Q: What surface does this minibinder cover on its target, a tail protein or perhaps one domain of it?

Target sequence: MKVKALEGDTVDSLCFRYYGTTQGVTEKVLDANPGLCQQVFLDAGQEVEMPEPEKKKREMIQLWGE

Starting binder: SKKKSKKSSSREAIIAEISSAIDRAIEDRDPDALTELVQRLSELNLSPKILNLIENYVNYLNKVRGDKEKYSRVAKSLYNILVMWLADQ

Modelled complex:
């Protein structure tokens, strides 16, 4: 999922704003966005790929070809 | 609420070192304490992307040393990233 950064966002602030936590997600966001680790402040409107958290409480998962 | 303190003691010690280095970097507006922190963290087998992020944050802190508010905010962001990365290990 692509998310647009706001002025003054950092990777951790973006993660807090969209996931509600940085735990377990920050490194995945860096992995999905090569070169993001080169930035401290993100650009306003910059699109950042925000992968879904892998291991939450597996609650409801579409296991079939929906 | 009942918060249970049970984290590994070595993890807690590393968090305290991170906090101390960040506090010193903010107080002195000098990222040299963070350079020492990076050296110690590299002994903990940091991933290359986290290490690169840390290095870029330190370089940025040097560039904004004259802006106390921005310096502090970036240093706190680095603290959050490091502590949460450590919690994932």
């Amino acid at each position: 999922m692509k998310v647009k950064a706001l002025e003054g966002d950092t990777v951790d602030s973006l993660c807090f704003r969209y996931y509600g936590t940085t735990q377990g997600v920050t490194e995945k966001v860096l992995d999905a966005n090569p070169g993001l680790c080169q930035q401290v402040f993100l650009d306003a409107g910059q699109e950042v790929e925000m992968p879904e958290p892998e291991k939450k409480k597996r609650e409801m998962i579409q296991l079939w070809g929906e | 609420s009942k918060k249970k303190s049970k984290k590994s003691s070595s993890r807690e010690a590393i968090i305290a070192e991170i906090s101390s280095a960040i506090d010193r970097a903010i107080e002195d507006r000098d990222p040299d304490a963070l350079t020492e922190l990076v050296q110690r963290l590299s002994e903990l087998n940091l991933s290359p992307k986290i290490l690169n992020l840390i290095e870029n944050y330190v370089n940025y802190l040097n560039k904004v040393r004259g802006d106390k508010e921005k310096y502090s905010r970036v240093a706190k962001s680095l603290y959050n990233i490091l502590v949460m990365w450590l919690a994932d290990q």

A: It covers a patch of helices and loops, with hydrophobic L30, C37, V40 and F41 beside polar T10, D12, E27 and D31. The binder's third and fourth helices supply most contacts. All structures and binding outcomes here are computed, not measured.

Q: With the start as the working design, is the binder's N56H/A87E variant stronger?

A: No, it is predicted to be equivalent, so neither replacement stays. N56 hydrogen-bonds to the backbone of target C37, whereas histidine rests against target Q38, perhaps an even trade. Position 87 only grazes target Q23 either way, and binder I50 gains contact with target L30.

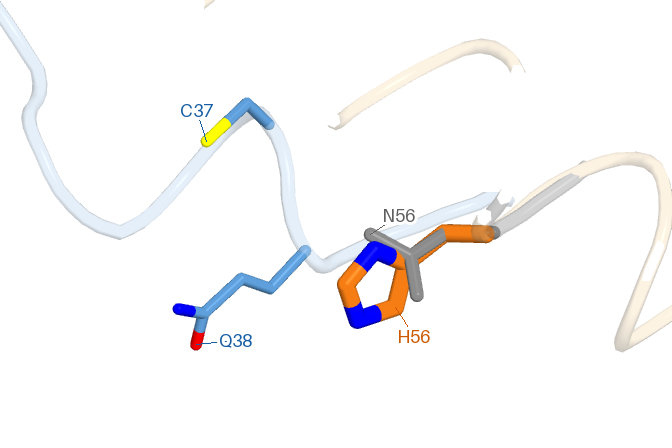
N56H beside target C37 and Q38, with the old side chain gray, the new one orange and target residues blue. The close-ups each come from a single predicted structure, whose polar contacts are dashed; the text follows the consensus of the predictions, so the two can differ.

Q: Is I50D/N80Y an upgrade?

A: No, a large predicted downgrade. I50 lies against target E27 and N80 against target D12. The variant has no reliable pose, so its contacts are unknown, but aspartate could repel E27 and tyrosine could crowd D12.

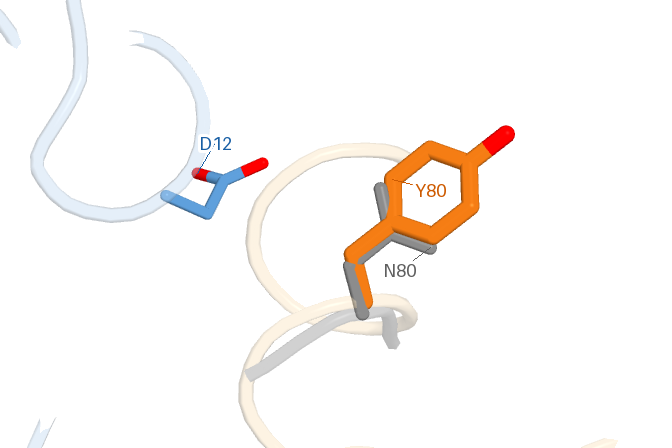
N80Y near target D12, overlaid on the earlier pose.

Q: Does Y60W/S77R make the binder stick better?

A: No, modelled binding is far worse, and the pose is uncertain. Y60 covers target V40 and F41, while little S77 hydrogen-bonds to target T10 and D12. Either larger side chain may lack room.

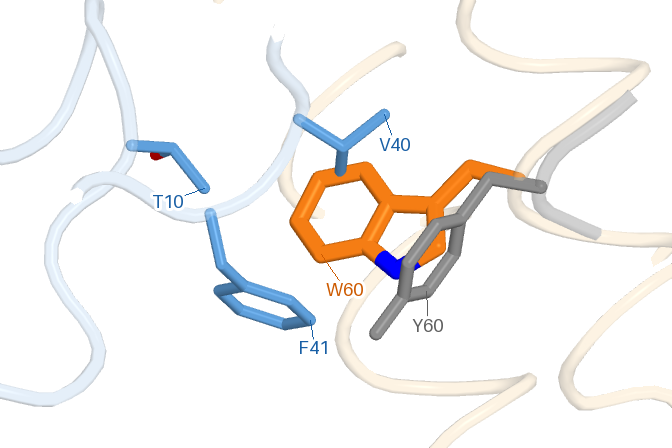
Y60W with target T10, V40 and F41, overlaid on the earlier pose.

Q: Does L53M/R73M compromise recognition?

A: Yes, predicted recognition suffers. L53 sits against target L30 and C37, and R73 against target F41. Methionine could plausibly serve either hydrophobic contact, and without a dependable pose the loss is unexplained.

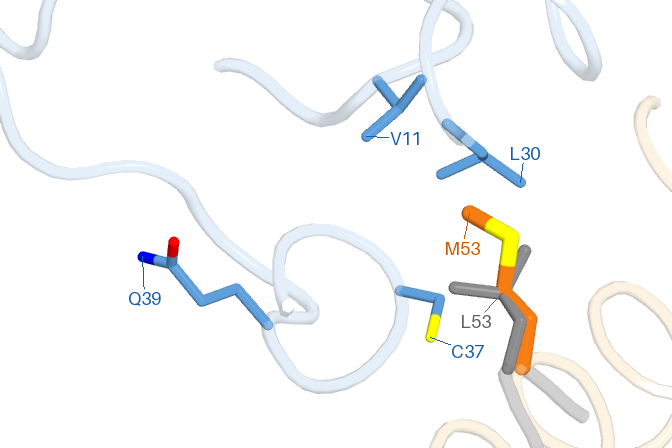
L53M among target V11, L30, C37 and Q39.

Q: Is binding enhanced by K49N/L53Q?

A: No, it is expected to be greatly diminished, with no settled pose. Asparagine cannot keep K49's salt bridge to target D31, and glutamine brings a polar amide to the spot facing target L30 and C37. Their effects cannot be separated here.

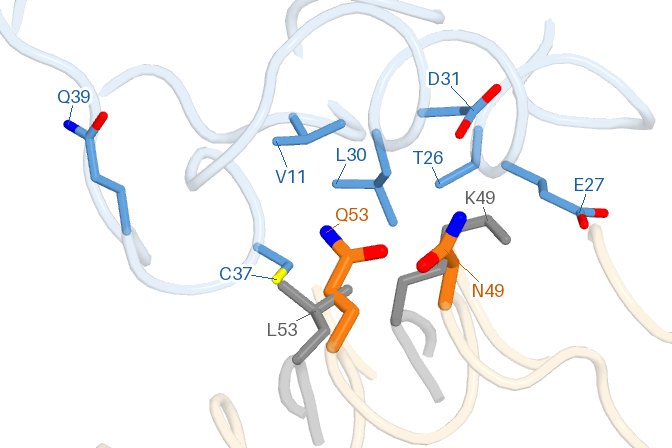
K49N/L53Q with target V11, T26, E27, L30, D31, C37 and Q39.

Q: Would R73H/D88L outcompete the working design?

A: No, by the predictions it would plausibly lose. Histidine has less reach than the arginine lying on target F41, and leucine cannot make D88's hydrogen bond to the backbone of target G24. Either might matter, though the new placement is unclear.

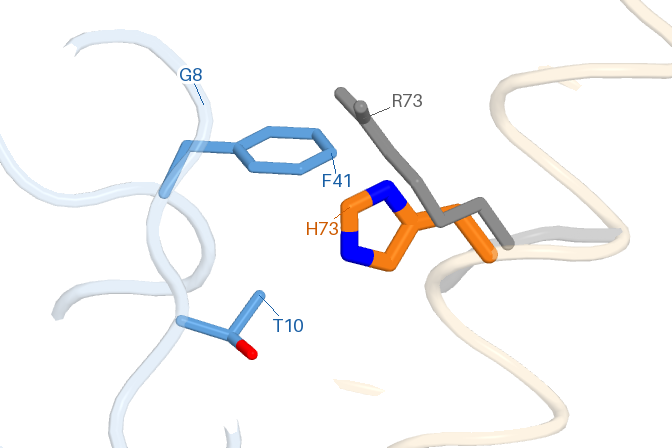
R73H near target G8, T10 and F41.

Q: Is Y60S/I81V a stronger binder?

A: No, it is predicted to be weaker and finds no convincing pose. Both side chains shrink, which may leave gaps where Y60 meets target V40 and F41 and where I81 meets target D12.

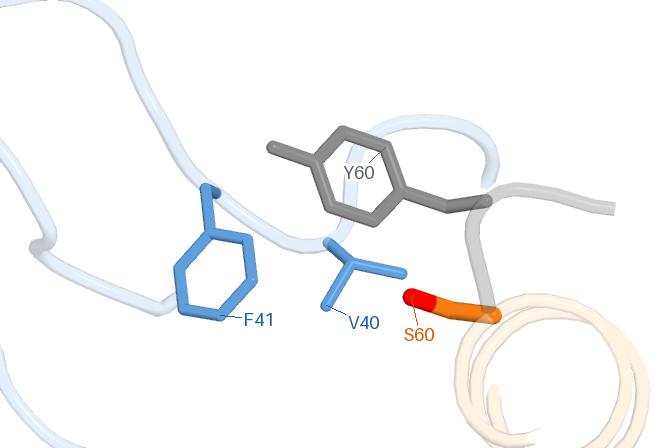
Y60S beside target V40 and F41.

Q: Is L53F/Y57W an upgrade?

A: No, a steep computed downgrade, with the docking unresolved. L53 already touches target L30 and C37, and Y57 touches target V40. Bigger aromatic groups on neighbouring helical turns may overfill that space.

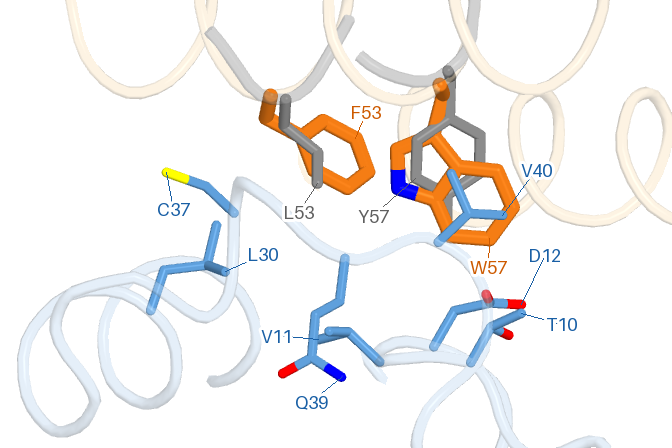
L53F/Y57W with target T10, V11, D12, L30, C37, Q39 and V40, overlaid on the earlier pose.

Q: Does R73K/S77L help the binder stick?

A: No, predicted binding is much worse, and no pose is trustworthy. Lysine keeps the charge beside target F41 but lacks arginine's flat end group. Leucine adds bulk and removes the hydroxyl that bonds to target T10 and D12.

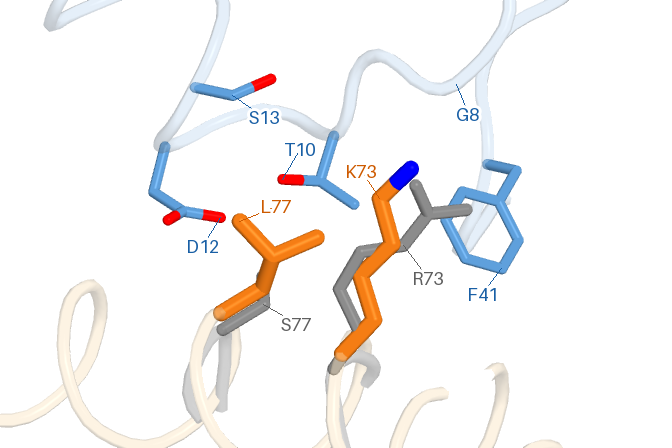
R73K/S77L with target G8, T10, D12, S13 and F41, overlaid on the earlier pose.

Q: Does Y60W/R73T compromise recognition?

A: Yes, modelled recognition is compromised. Both original residues touch target F41, so a broader ring and a much shorter threonine might spoil the fit around it. The pose is too uncertain to confirm that.

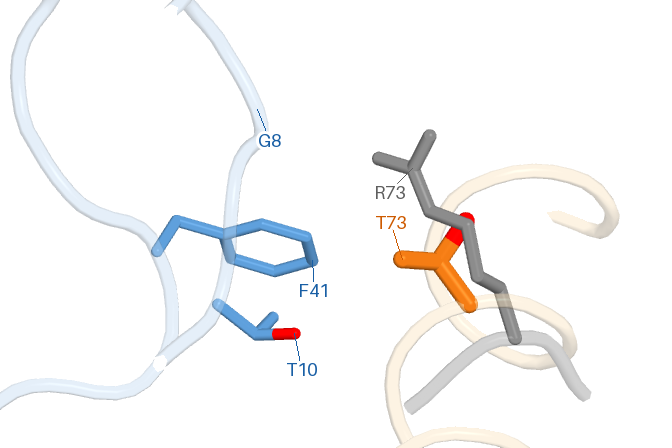
R73T near target G8, T10 and F41.

Q: Does Y60A/M84F enhance binding?

A: No, computed binding is diminished, with no firm placement. Alanine removes the ring covering target V40 and F41. Phenylalanine, stiffer than methionine, may fit poorly against target T22 and Q23.

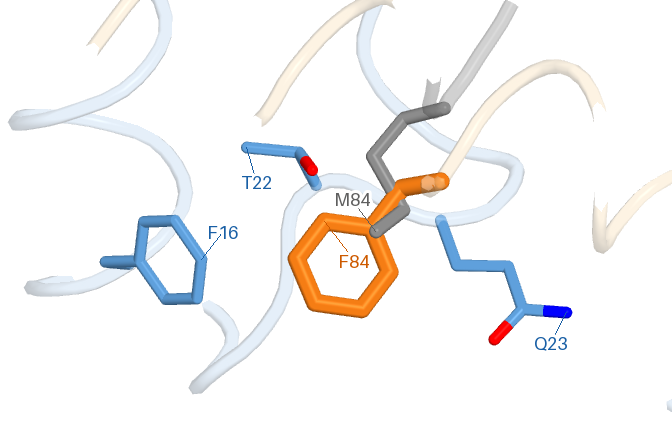
M84F beside target F16, T22 and Q23.

Q: Would S77V/N80Q outcompete the working design?

A: No, it is expected to lose, and its pose is doubtful. Valine cannot make serine's hydrogen bonds to target T10 and D12, while glutamine lengthens the amide beside D12. Every variant lacking S77 so far fares worse, though each has a second change.

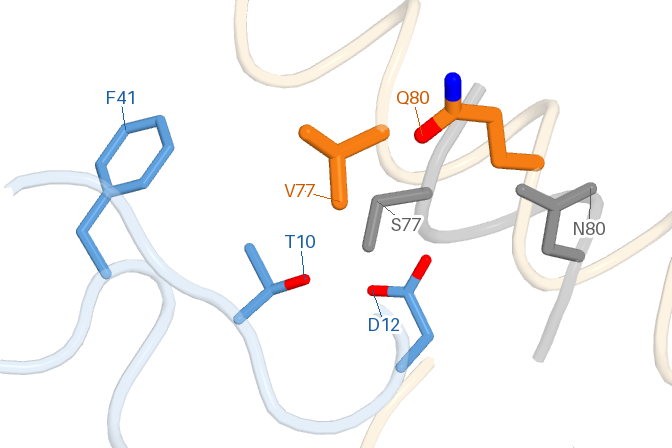
S77V/N80Q with target T10, D12 and F41.

Q: Is K49N/M84G a stronger binder?

A: Yes, it is predicted to be stronger and becomes the working design. N49 swaps the salt bridge for a hydrogen bond to target D31 and touches target L30. G84 only skims target T22, Q23 and G24, while binder N80 gains contact with target F16 and a backbone hydrogen bond to T22. Removing methionine may let the helix settle closer, but neither replacement is isolated. K49N's success in this pairing casts suspicion on L53Q in the earlier round.

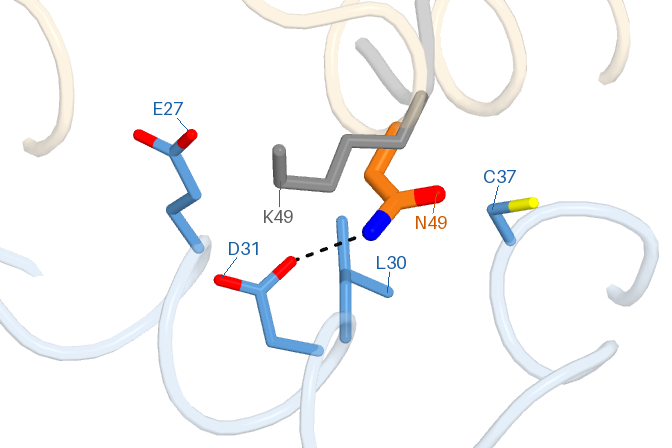
K49N with target E27, L30, D31 and C37.

Q: Is K6L/L46M an upgrade?

A: Yes, a predicted upgrade, and both replacements are carried forward. These loop positions make no lasting target contact before or after, so the contacts do not explain the gain.

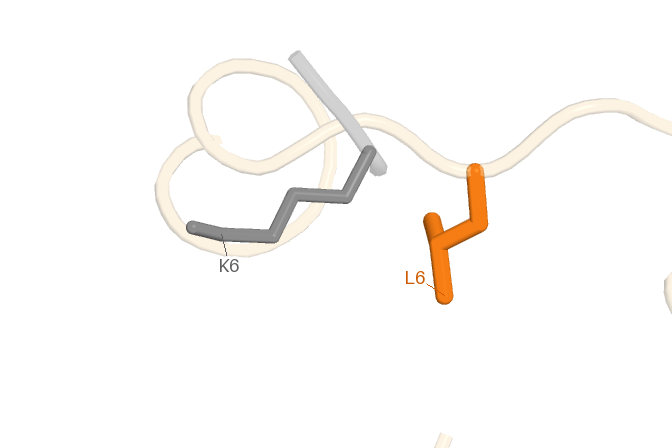
K6L, with the old binder overlaid on the new pose and no target residue near enough to draw.

Q: Does N52Q/Y60A make the binder stick better?

A: No, modelled binding worsens. Position 52 touches target C37 either way, but A60 keeps only target V40 and loses F41. Binder V74 also loses V40, while D88 trades packing on target G24 for a hydrogen bond to its backbone. Thinner hydrophobic cover is a likely cause.

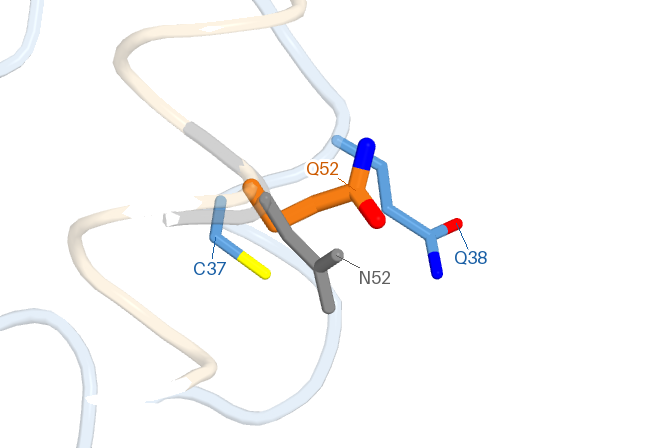
N52Q beside target C37 and Q38.

Q: Does N49F/N80H compromise recognition?

A: Yes, predicted recognition declines. F49 spreads over target L30, D31, P34 and C37 but gives up the hydrogen bond to D31. H80 keeps asparagine's other contacts but loses its hydrogen bond to target D12. Binder W85 gains target E27, and I50 loses target T26. The extra packing apparently cannot repay the lost bonds.

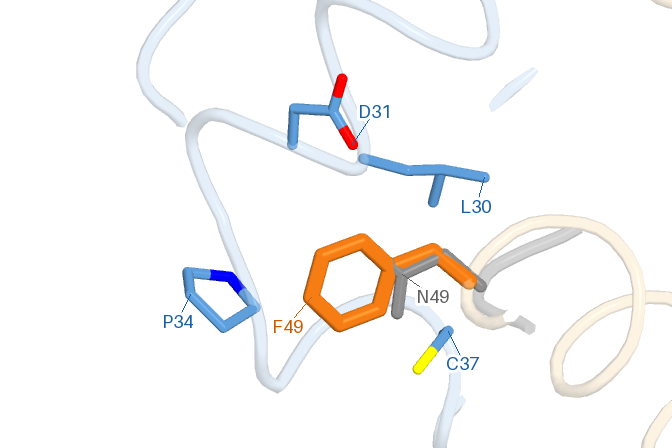
N49F with target L30, D31, P34 and C37.

Q: Is binding enhanced by Y57M/A87Q?

A: Yes, computed binding is enhanced, and both replacements stay. M57 keeps tyrosine's contact with target V40, perhaps fitting more easily because it flexes. Q87 touches target Q23 as alanine does and adds a backbone hydrogen bond to it. Either could be responsible.

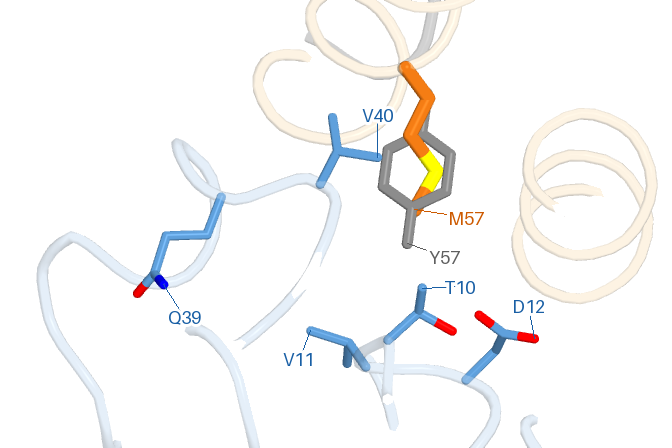
Y57M with target T10, V11, D12, Q39 and V40.

Q: Which design is best overall?

A: That last one, carrying K6L/L46M/K49N/Y57M/M84G/A87Q. It is predicted to bind far better than the start, with a confidently modelled interface.

Final binder: SKKKSLKSSSREAIIAEISSAIDRAIEDRDPDALTELVQRLSELNMSPNILNLIENMVNYLNKVRGDKEKYSRVAKSLYNILVGWLQDQ

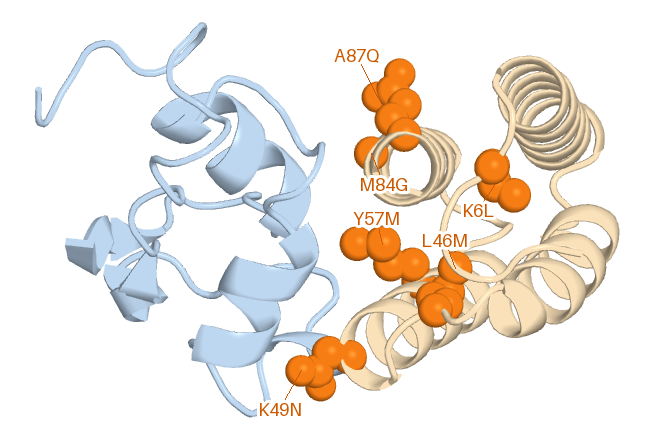
The final complex, with the target pale blue, the binder pale orange and side chains differing from the start as orange spheres.

Q: What does this target want from a binder?

A: The predictions favor well-fitted cover of its hydrophobic residues. Binder I50 and L53 meet target L30, with L53 also reaching V11 and C37. Binder M57, Y60 and V74 cover target V40, and Y60, R73 and V74 surround F41.

They also favor compact polar side chains nearby: binder S47 bonding to target E27, N49 to D31, S77 to T10 and D12, and N80 to D12. Binder R73 reaches target T10 and the G8 backbone, and the best design pairs glycine at 84 with glutamine at 87 near target Q23.

Because replacements come in pairs, the cautions are inferences. The predictions argue against an acid at binder position 50, a polar or aromatic residue at 53, extra bulk at 57, replacing Y60 or R73, and sacrificing the hydrogen bonds at 49, 77 and 80 for larger side chains.